# Designing a nanobody against a Shewanella DUF1439 protein

The target is a DUF1439 domain-containing protein from Shewanella.

Target sequence: MKQLTLLGLMMLLLTACVSQYSISERQLTNYLNEEMHFEVKEGNRFFGIEMKINDVKVKLGHKADTMAIAANSQIKVANPLMPINATTTAEFEAKPWYDTNQHSLYLRELKLVKLTSSPKDLEQAMGQAAPQVMRFITHFLETQPVYVLDTQEGNQALLAEMTKRIEVVPGKINLIFKD

Starting nanobody, numbered sequentially: QVQLVESGGGLVQAGGSLRLSCAVSGRTRGIFAMGWFRQAPGKEREFVAGINLFNGNTYVADSAKGRFTISRDNAKNSVYLQMDSLKPEDTALYYCAASNVLRLSGGYYEDDFAYWGQGTQVTVSS

The predicted pose of the binder on its target:
């Protein structure tokens, strides 16, 4: 009895050392919408592609260790024969990871899982440029932080330094202090 | 919200060198290219040099090739234009500019740049 209660208390103390700090789905969504203001352009005004991201939404933990990102965009294709102005929704999935040196979350294994557009002729209008643009965007997004831990405040700086990895659960990402 | 401040302009003899600096402050997330433009009296503003901040590729106008070099210092949030072998026709107001446009290939056009500094004067005497 007394030996079991001491072991139970020790196990509770060990679990109390595990971080309860997390990054919510809303925090990630807000960060991306505030920090990812850019356009993608290729070509010229006669033969070119323009993409502007309107907004993104994040979902966490639908699959194990998975972050889902839905991006709503406007795509304009300049083409003398077939100009198009389309709205698109691109749905990506990735596995987030924590860089202990940069105190930031990045994405790996980023893949496009669904693309819808209005009008549906967008891919035909883009021709051979469509897969090249998508490969470029996917690679680019994997090099960009999707969240940066604040290192300017004392407790936040300590949390950033102590965090070794992350865990994706439904609705949030937990910061983990041990390997 | 991005602020660009140029410095390093001045008077220099033909054949001399100057280094222009552009200090970048404010919200710099989403800036993917920096450029230098110039405007001589009575002329339209023209592109001088640019750098793609994602891949590091640089682009220099034909009038400045071999003489001007653009570079960056991420630690200081600064972009530089090294101008060597200066000529009187290089006399102009030089502007730093920033772009939120990510380009797959090729150089940048003036209308890709959304943020502009106030400019720094470069005068090259004979």
């Amino acid at each position: 009895m007394k030996q079991l209660t001491l072991l139970g208390l020790m196990m509770l103390l060990l679990t109390a050392c595990v971080s309860q700090y997390s990054i919510s789905e809303r925090q990630l969504t807000n960060y991306l919408n505030e920090e990812m203001h850019f356009e993608v352009k290729e070509g010229n005004r006669f033969f070119g592609i323009e993409m502007k991201i309107n907004d993104v939404k994040v979902k966490l933990g639908h699959k194990a260790d998975t972050m889902a990102i839905a991006a709503n965009s406007q795509i304009k294709v300049a083409n003398p024969l077939m100009p198009i102005n389309a709205t698109t929704t691109a749905e990506f999935e990735a596995k987030p990871w924590y860089d202990t040196n940069q105190h930031s979350l990045y994405l790996r294994e980023l893949k496009l899982v669904k693309l819808t557009s209005s009008p549906k002729d967008l891919e035909q209008a883009m021709g051979q440029a469509a897969p090249q643009v998508m490969r470029f965007i996917t690679h680019f997004l994997e090099t960009q932080p999707v969240y940066v831990l604040d290192t300017q405040e004392g407790n936040q700086a300590l949390l950033a330094e102590m965090t070794k990895r992350i865990e994706v659960v439904p609705g949030k990402i937990n910061l983990i202090f041990k390997d | 919200q991005v602020q660009l401040v140029e410095s390093g302009g001045g008077l220099v003899q033909a054949g001399g060198s100057l280094r222009l600096s552009c200090a970048v402050s404010g919200r710099t997330r989403g800036i993917f290219a920096m450029g230098w433009f110039r405007q001589a009296p009575g002329k339209e503003r023209e592109f001088v040099a640019g750098i793609n901040l994602f891949n590091g590729n640089t682009y220099v106008a034909d009038s400045a090739k071999g003489r001007f070099t653009i570079s960056r210092d991420n630690a200081k949030n600064s972009v530089y234009l090294q101008m060597d072998s200066l000529k009187p026709e290089d006399t102009a107001l030089y502007y730093c500019a920033a772009s939120n446009v990510l380009r797959l290939s090729g150089g940048y056009y003036e209308d890709d740049f959304a943020y502009w500094g106030q400019g720094t004067q470069v005068t090259v005497s004979s």

All structures and binding outcomes here are computed predictions, and none has been measured.

## The binder's loops near target residues E35 to E39

The starting nanobody is our first reference. Its R27, in CDR1, forms a salt bridge with the target's E35. Does R27S gain or lose affinity?

Result: It is predicted to lose affinity, so the reference stands. No reliable pose emerges, leaving the new contacts unknown, but serine's inability to form the salt bridge is a plausible cause.

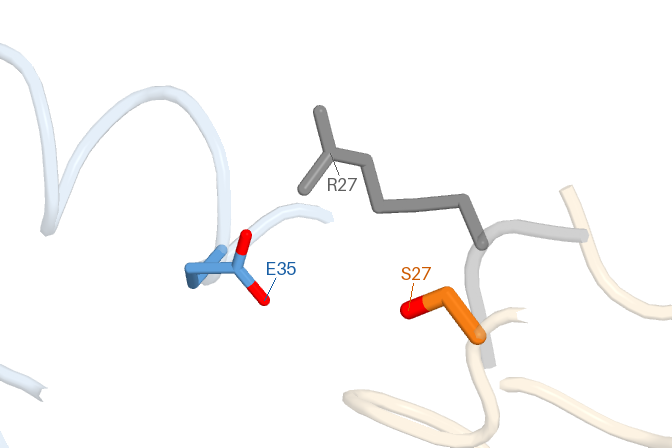
R27S beside E35, with the old side chain gray, the new one orange and target residues blue. Here and below, any dashes link polar atoms that lie close in one sampled model; the description keeps to bonds found in a majority of the models.

In CDR3, N100 makes a backbone-to-backbone hydrogen bond with the target's E39. Is N100R an improvement?

Result: Yes, a predicted improvement, and it becomes the reference. Arginine keeps that bond and adds packing against target F38, which probably outweighs binder R29's lost hydrogen bond to the P145 backbone.

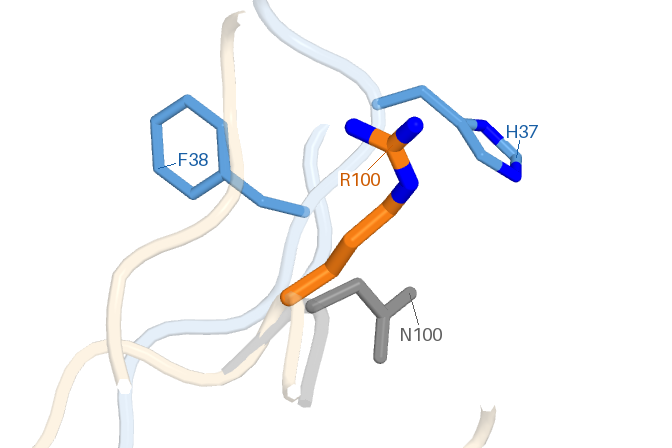
N100R with target H37 and F38.

R29, in CDR1, now hydrogen-bonds to target Y31 and lies against E35 and P145. Does R29Y strengthen the binder's hold?

Result: No, modelled binding gets weaker. Tyrosine touches E35, F140, Q144 and P145 but loses the Y31 bond. The wider packing may not repay giving up a flexible, positive side chain near E35.

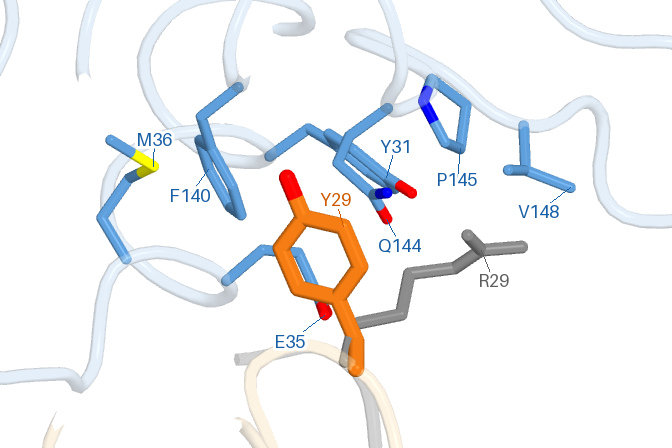
R29Y among target Y31, E35, F140, Q144 and P145.

## CDR3 beside target residues E42 to R45

The binder's S105 hydrogen-bonds to target E42 through both backbone and side chain. Would you say S105H pushes affinity up or down?

Result: Neither direction, by prediction, so serine stays. Histidine keeps both bonds and packs against E42, while binder R103 loses its bond to the G43 backbone. These changes may cancel.

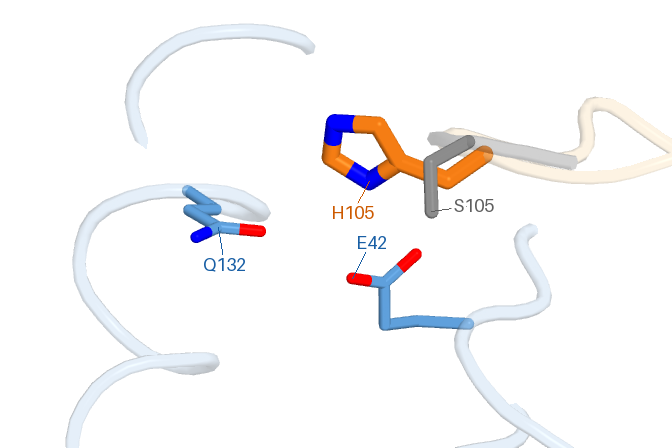
S105H with target E42 and Q132.

Y109, also in CDR3, only grazes target N44. True or false: the Y109R design binds less tightly than the reference?

Result: False; computed binding is roughly equal, and tyrosine is retained. Arginine merely brushes target R45, suggesting that this position is too peripheral to matter much.

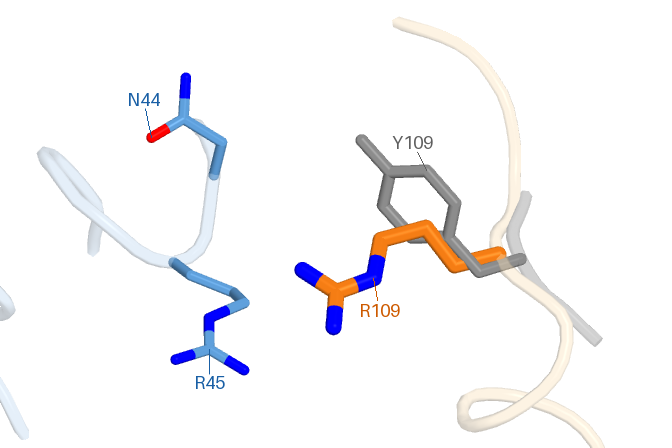
Y109R near target N44 and R45.

Return to S105 and its hydrogen bonds with target E42. Does S105V gain or lose affinity?

Result: It suffers a large predicted loss. Valine keeps only the backbone bond to E42, and binder L104 loses its backbone pairing with K41. A greasy side chain that branches so near the backbone may crowd the glutamate or strain the loop.

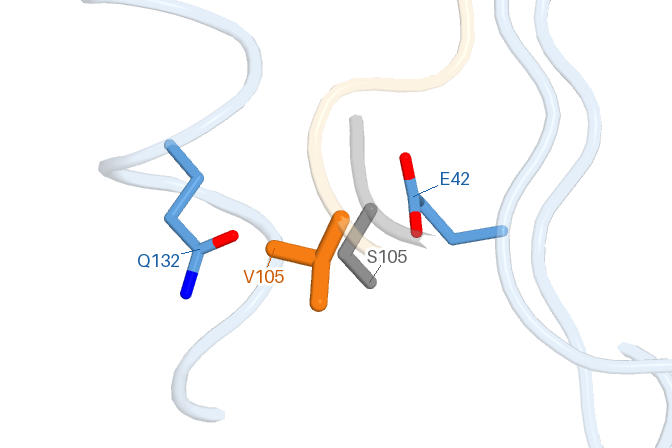
S105V with target E42 and Q132.

## The aromatic patch at target F38, F136 and F140

G30, in CDR1, makes only glancing contact with target E35 and F38. Is G30Y an improvement?

Result: Yes, it is predicted to bind better, making N100R+G30Y the reference. Tyrosine settles against E35, M36, F38, F140 and Q144, apparently filling space that glycine leaves empty. The gain comes even though binder F54 loses contact with H139, and L104 loses its V40 packing and K41 backbone bond.

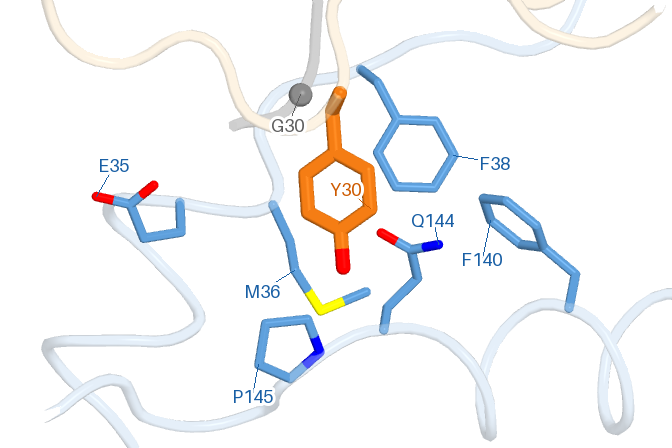
G30Y among target E35, M36, F38, F140 and Q144.

In CDR3, L102 pairs its backbone with target E39 and K41 and rests against V40. Does L102I strengthen the hold?

Result: No, expected binding stays about where it was, and leucine remains. Isoleucine keeps the pairing and touches F38, V40, F136 and F140, while L104 regains its V40 and K41 contacts. Either hydrophobic isomer seems to suit this surface.

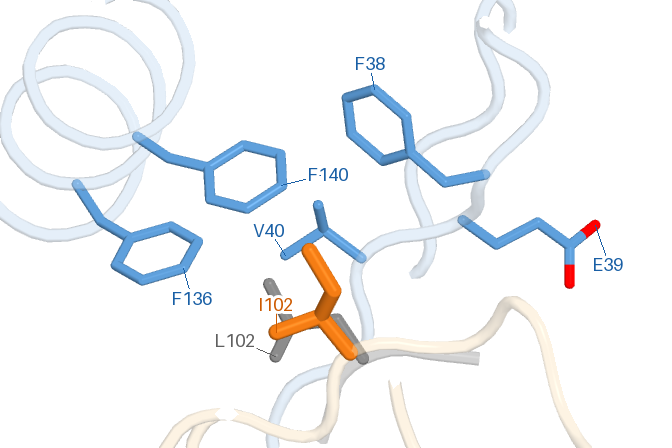
L102I with target F38, E39, V40, F136 and F140.

F54, in CDR2, lies against target F136 and F140. Which way do you think F54H moves affinity?

Result: Neither way in the model, so phenylalanine stays. Histidine meets the same partners, which suggests that a flat ring serves here even when it is more polar.

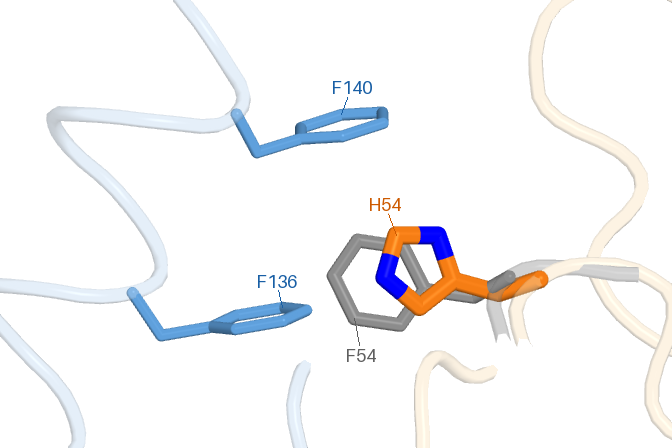
F54H against target F136 and F140.

## CDR3 along target residues F38 to N44

The binder's R103 packs against target K41, despite their like charges, and hydrogen-bonds to the G43 backbone. True or false: R103G binds less tightly?

Result: True, predicted binding is weaker. Glycine hardly reaches K41 and loses the G43 bond, and new contacts from binder V101, L104 and Y109 do not compensate. Arginine's interactions apparently outweigh the repulsion, though glycine may also loosen the loop.

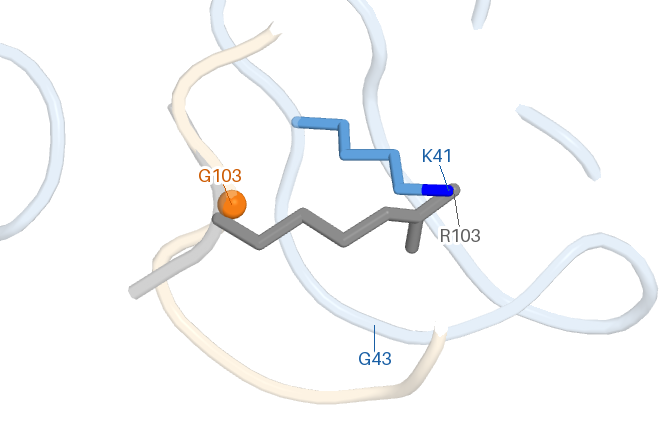
R103G with target K41 and G43.

The binder's Y109 still just skims target N44. Does Y109F gain or lose affinity?

Result: Neither; computed affinity is conserved, and the reference is unchanged. Phenylalanine lightly touches G43 and N44, so the hydroxyl seems to contribute little.

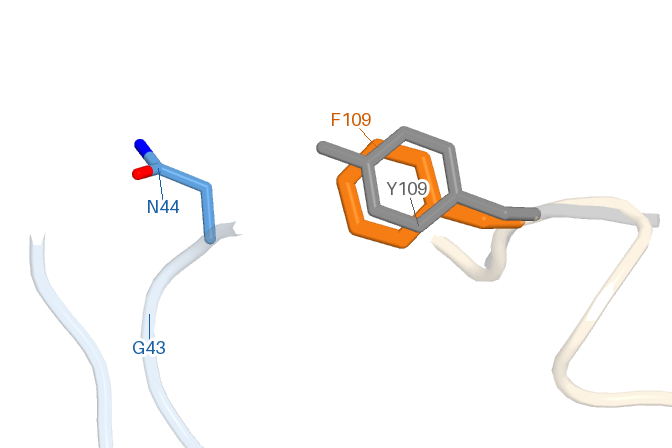
Y109F near target G43 and N44.

S105 still offers target E42 its backbone and its hydroxyl. Is S105G an improvement?

Result: No, it is predicted to be on par, and serine is kept. Glycine gives up both hydrogen bonds, while binder L104 recovers its V40 packing and K41 backbone bond. Serine's bonds therefore look dispensable, and valine's penalty more likely comes from its shape.

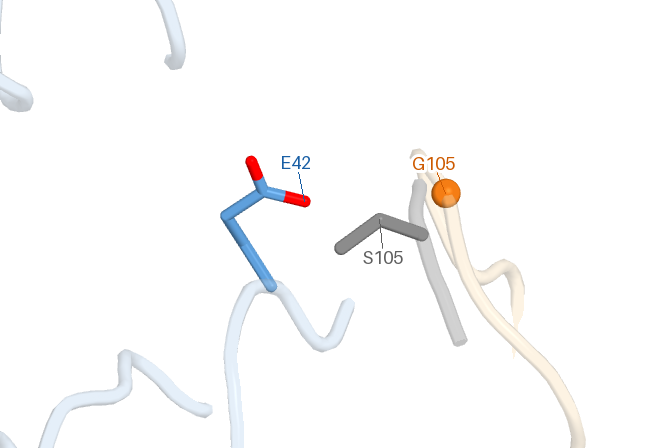
S105G beside target E42.

The binder's R100 leans on target F38 and pairs its backbone with E39. Does R100F strengthen the hold?

Result: No, modelled binding weakens. The backbone bond survives, but the F38 packing disappears, as does a salt bridge between binder R27 and target E34. Arginine's flexible chain may reach F38 in a way that neither a rigid ring nor the shorter asparagine can.

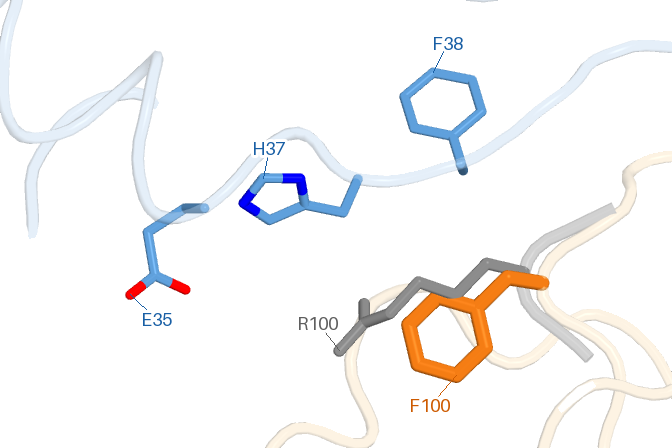
R100F near target E35, H37 and F38.

## CDR1 and the target's helices

F32, in CDR1, packs against target F38 and F140. Would you expect F32T to push affinity up or down?

Result: Up, by prediction, and N100R+G30Y+F32T becomes the reference. Threonine keeps only the F140 contact, but binder F54 now reaches H139 and L104 reaches V133. The smaller side chain may let the other loops settle closer, although its own contacts do not explain the gain.

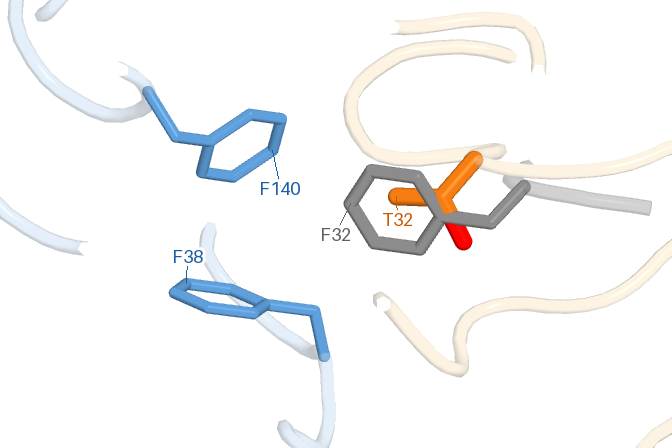
F32T with target F38 and F140.

The binder's Y30 sits against target E35, M36, F38, F140 and Q144. True or false: Y30W binds less tightly?

Result: True, it is expected to bind less tightly. Tryptophan adds L141 packing and a hydrogen bond from its backbone to Q144, but leaves E35. The larger ring may fit less comfortably, though the contacts alone do not settle this.

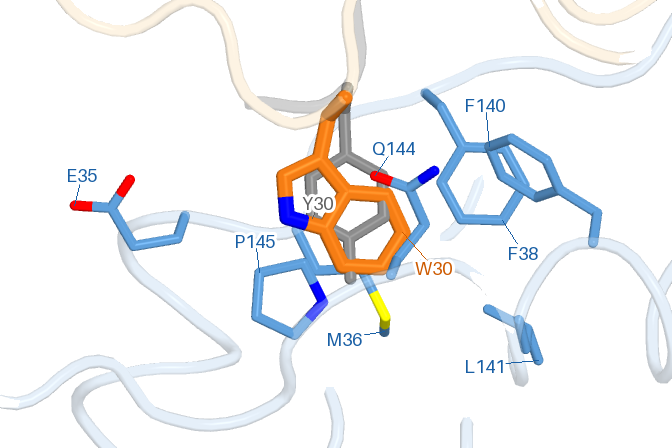
Y30W among target E35, M36, F38, F140, L141 and Q144.

The binder's R29 now rests on target P145 and V148. Does R29K gain or lose affinity?

Result: Neither; predicted affinity is conserved, so arginine stays. Lysine keeps only P145, while binder F54 gains T143 and L104 loses its backbone bond to E42. Given tyrosine's earlier loss, a flexible, positive side chain seems to be what suits this position.

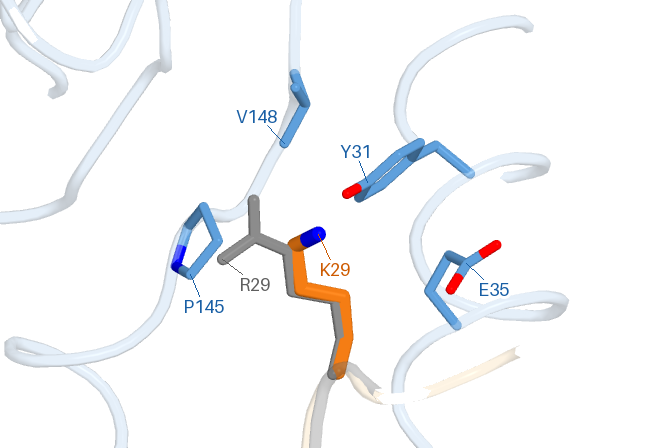
R29K near target Y31, E35, P145 and V148.

## What the target wants from a binder

The best design is N100R+G30Y+F32T, predicted to bind far better than the starting nanobody, with a confidently modelled interface.

Its sequence: QVQLVESGGGLVQAGGSLRLSCAVSGRTRYITAMGWFRQAPGKEREFVAGINLFNGNTYVADSAKGRFTISRDNAKNSVYLQMDSLKPEDTALYYCAASRVLRLSGGYYEDDFAYWGQGTQVTVSS

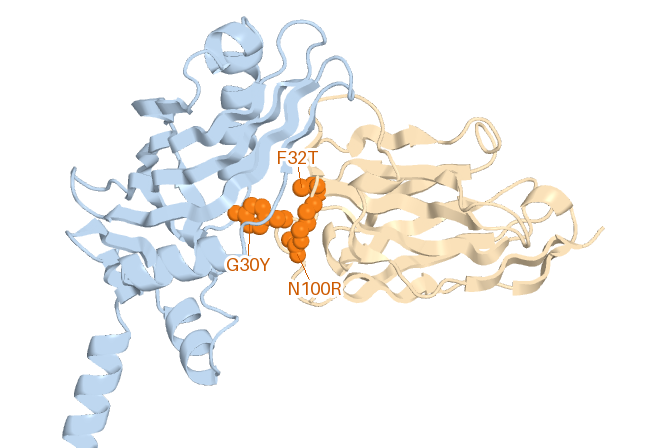
The final complex, with the target pale blue, the binder pale orange and side chains that differ from the start as orange spheres.

The predictions favor a CDR3 whose backbone pairs with the target's E39 to E42 strand. Along it they favor arginine at 100 to reach F38, leucine or isoleucine at 102, and arginine at 103 to engage K41 and G43. Binder V101, L104 and D112 also make contacts, the last a salt bridge with K41, but no replacement tests them.

Around the target's F38, F136 and F140, the models favor tyrosine at binder position 30, the smaller threonine at 32, and phenylalanine or histidine at 54. Nearby they favor R27 opposite E35, and arginine or lysine at 29. Position 109 tolerates each replacement tried, and 105 accepts serine, histidine or glycine.

The predictions count most heavily against valine at 105. They also advise against shortening R27 to serine or R103 to glycine, placing tyrosine at 29 or phenylalanine at 100, and enlarging Y30 to tryptophan.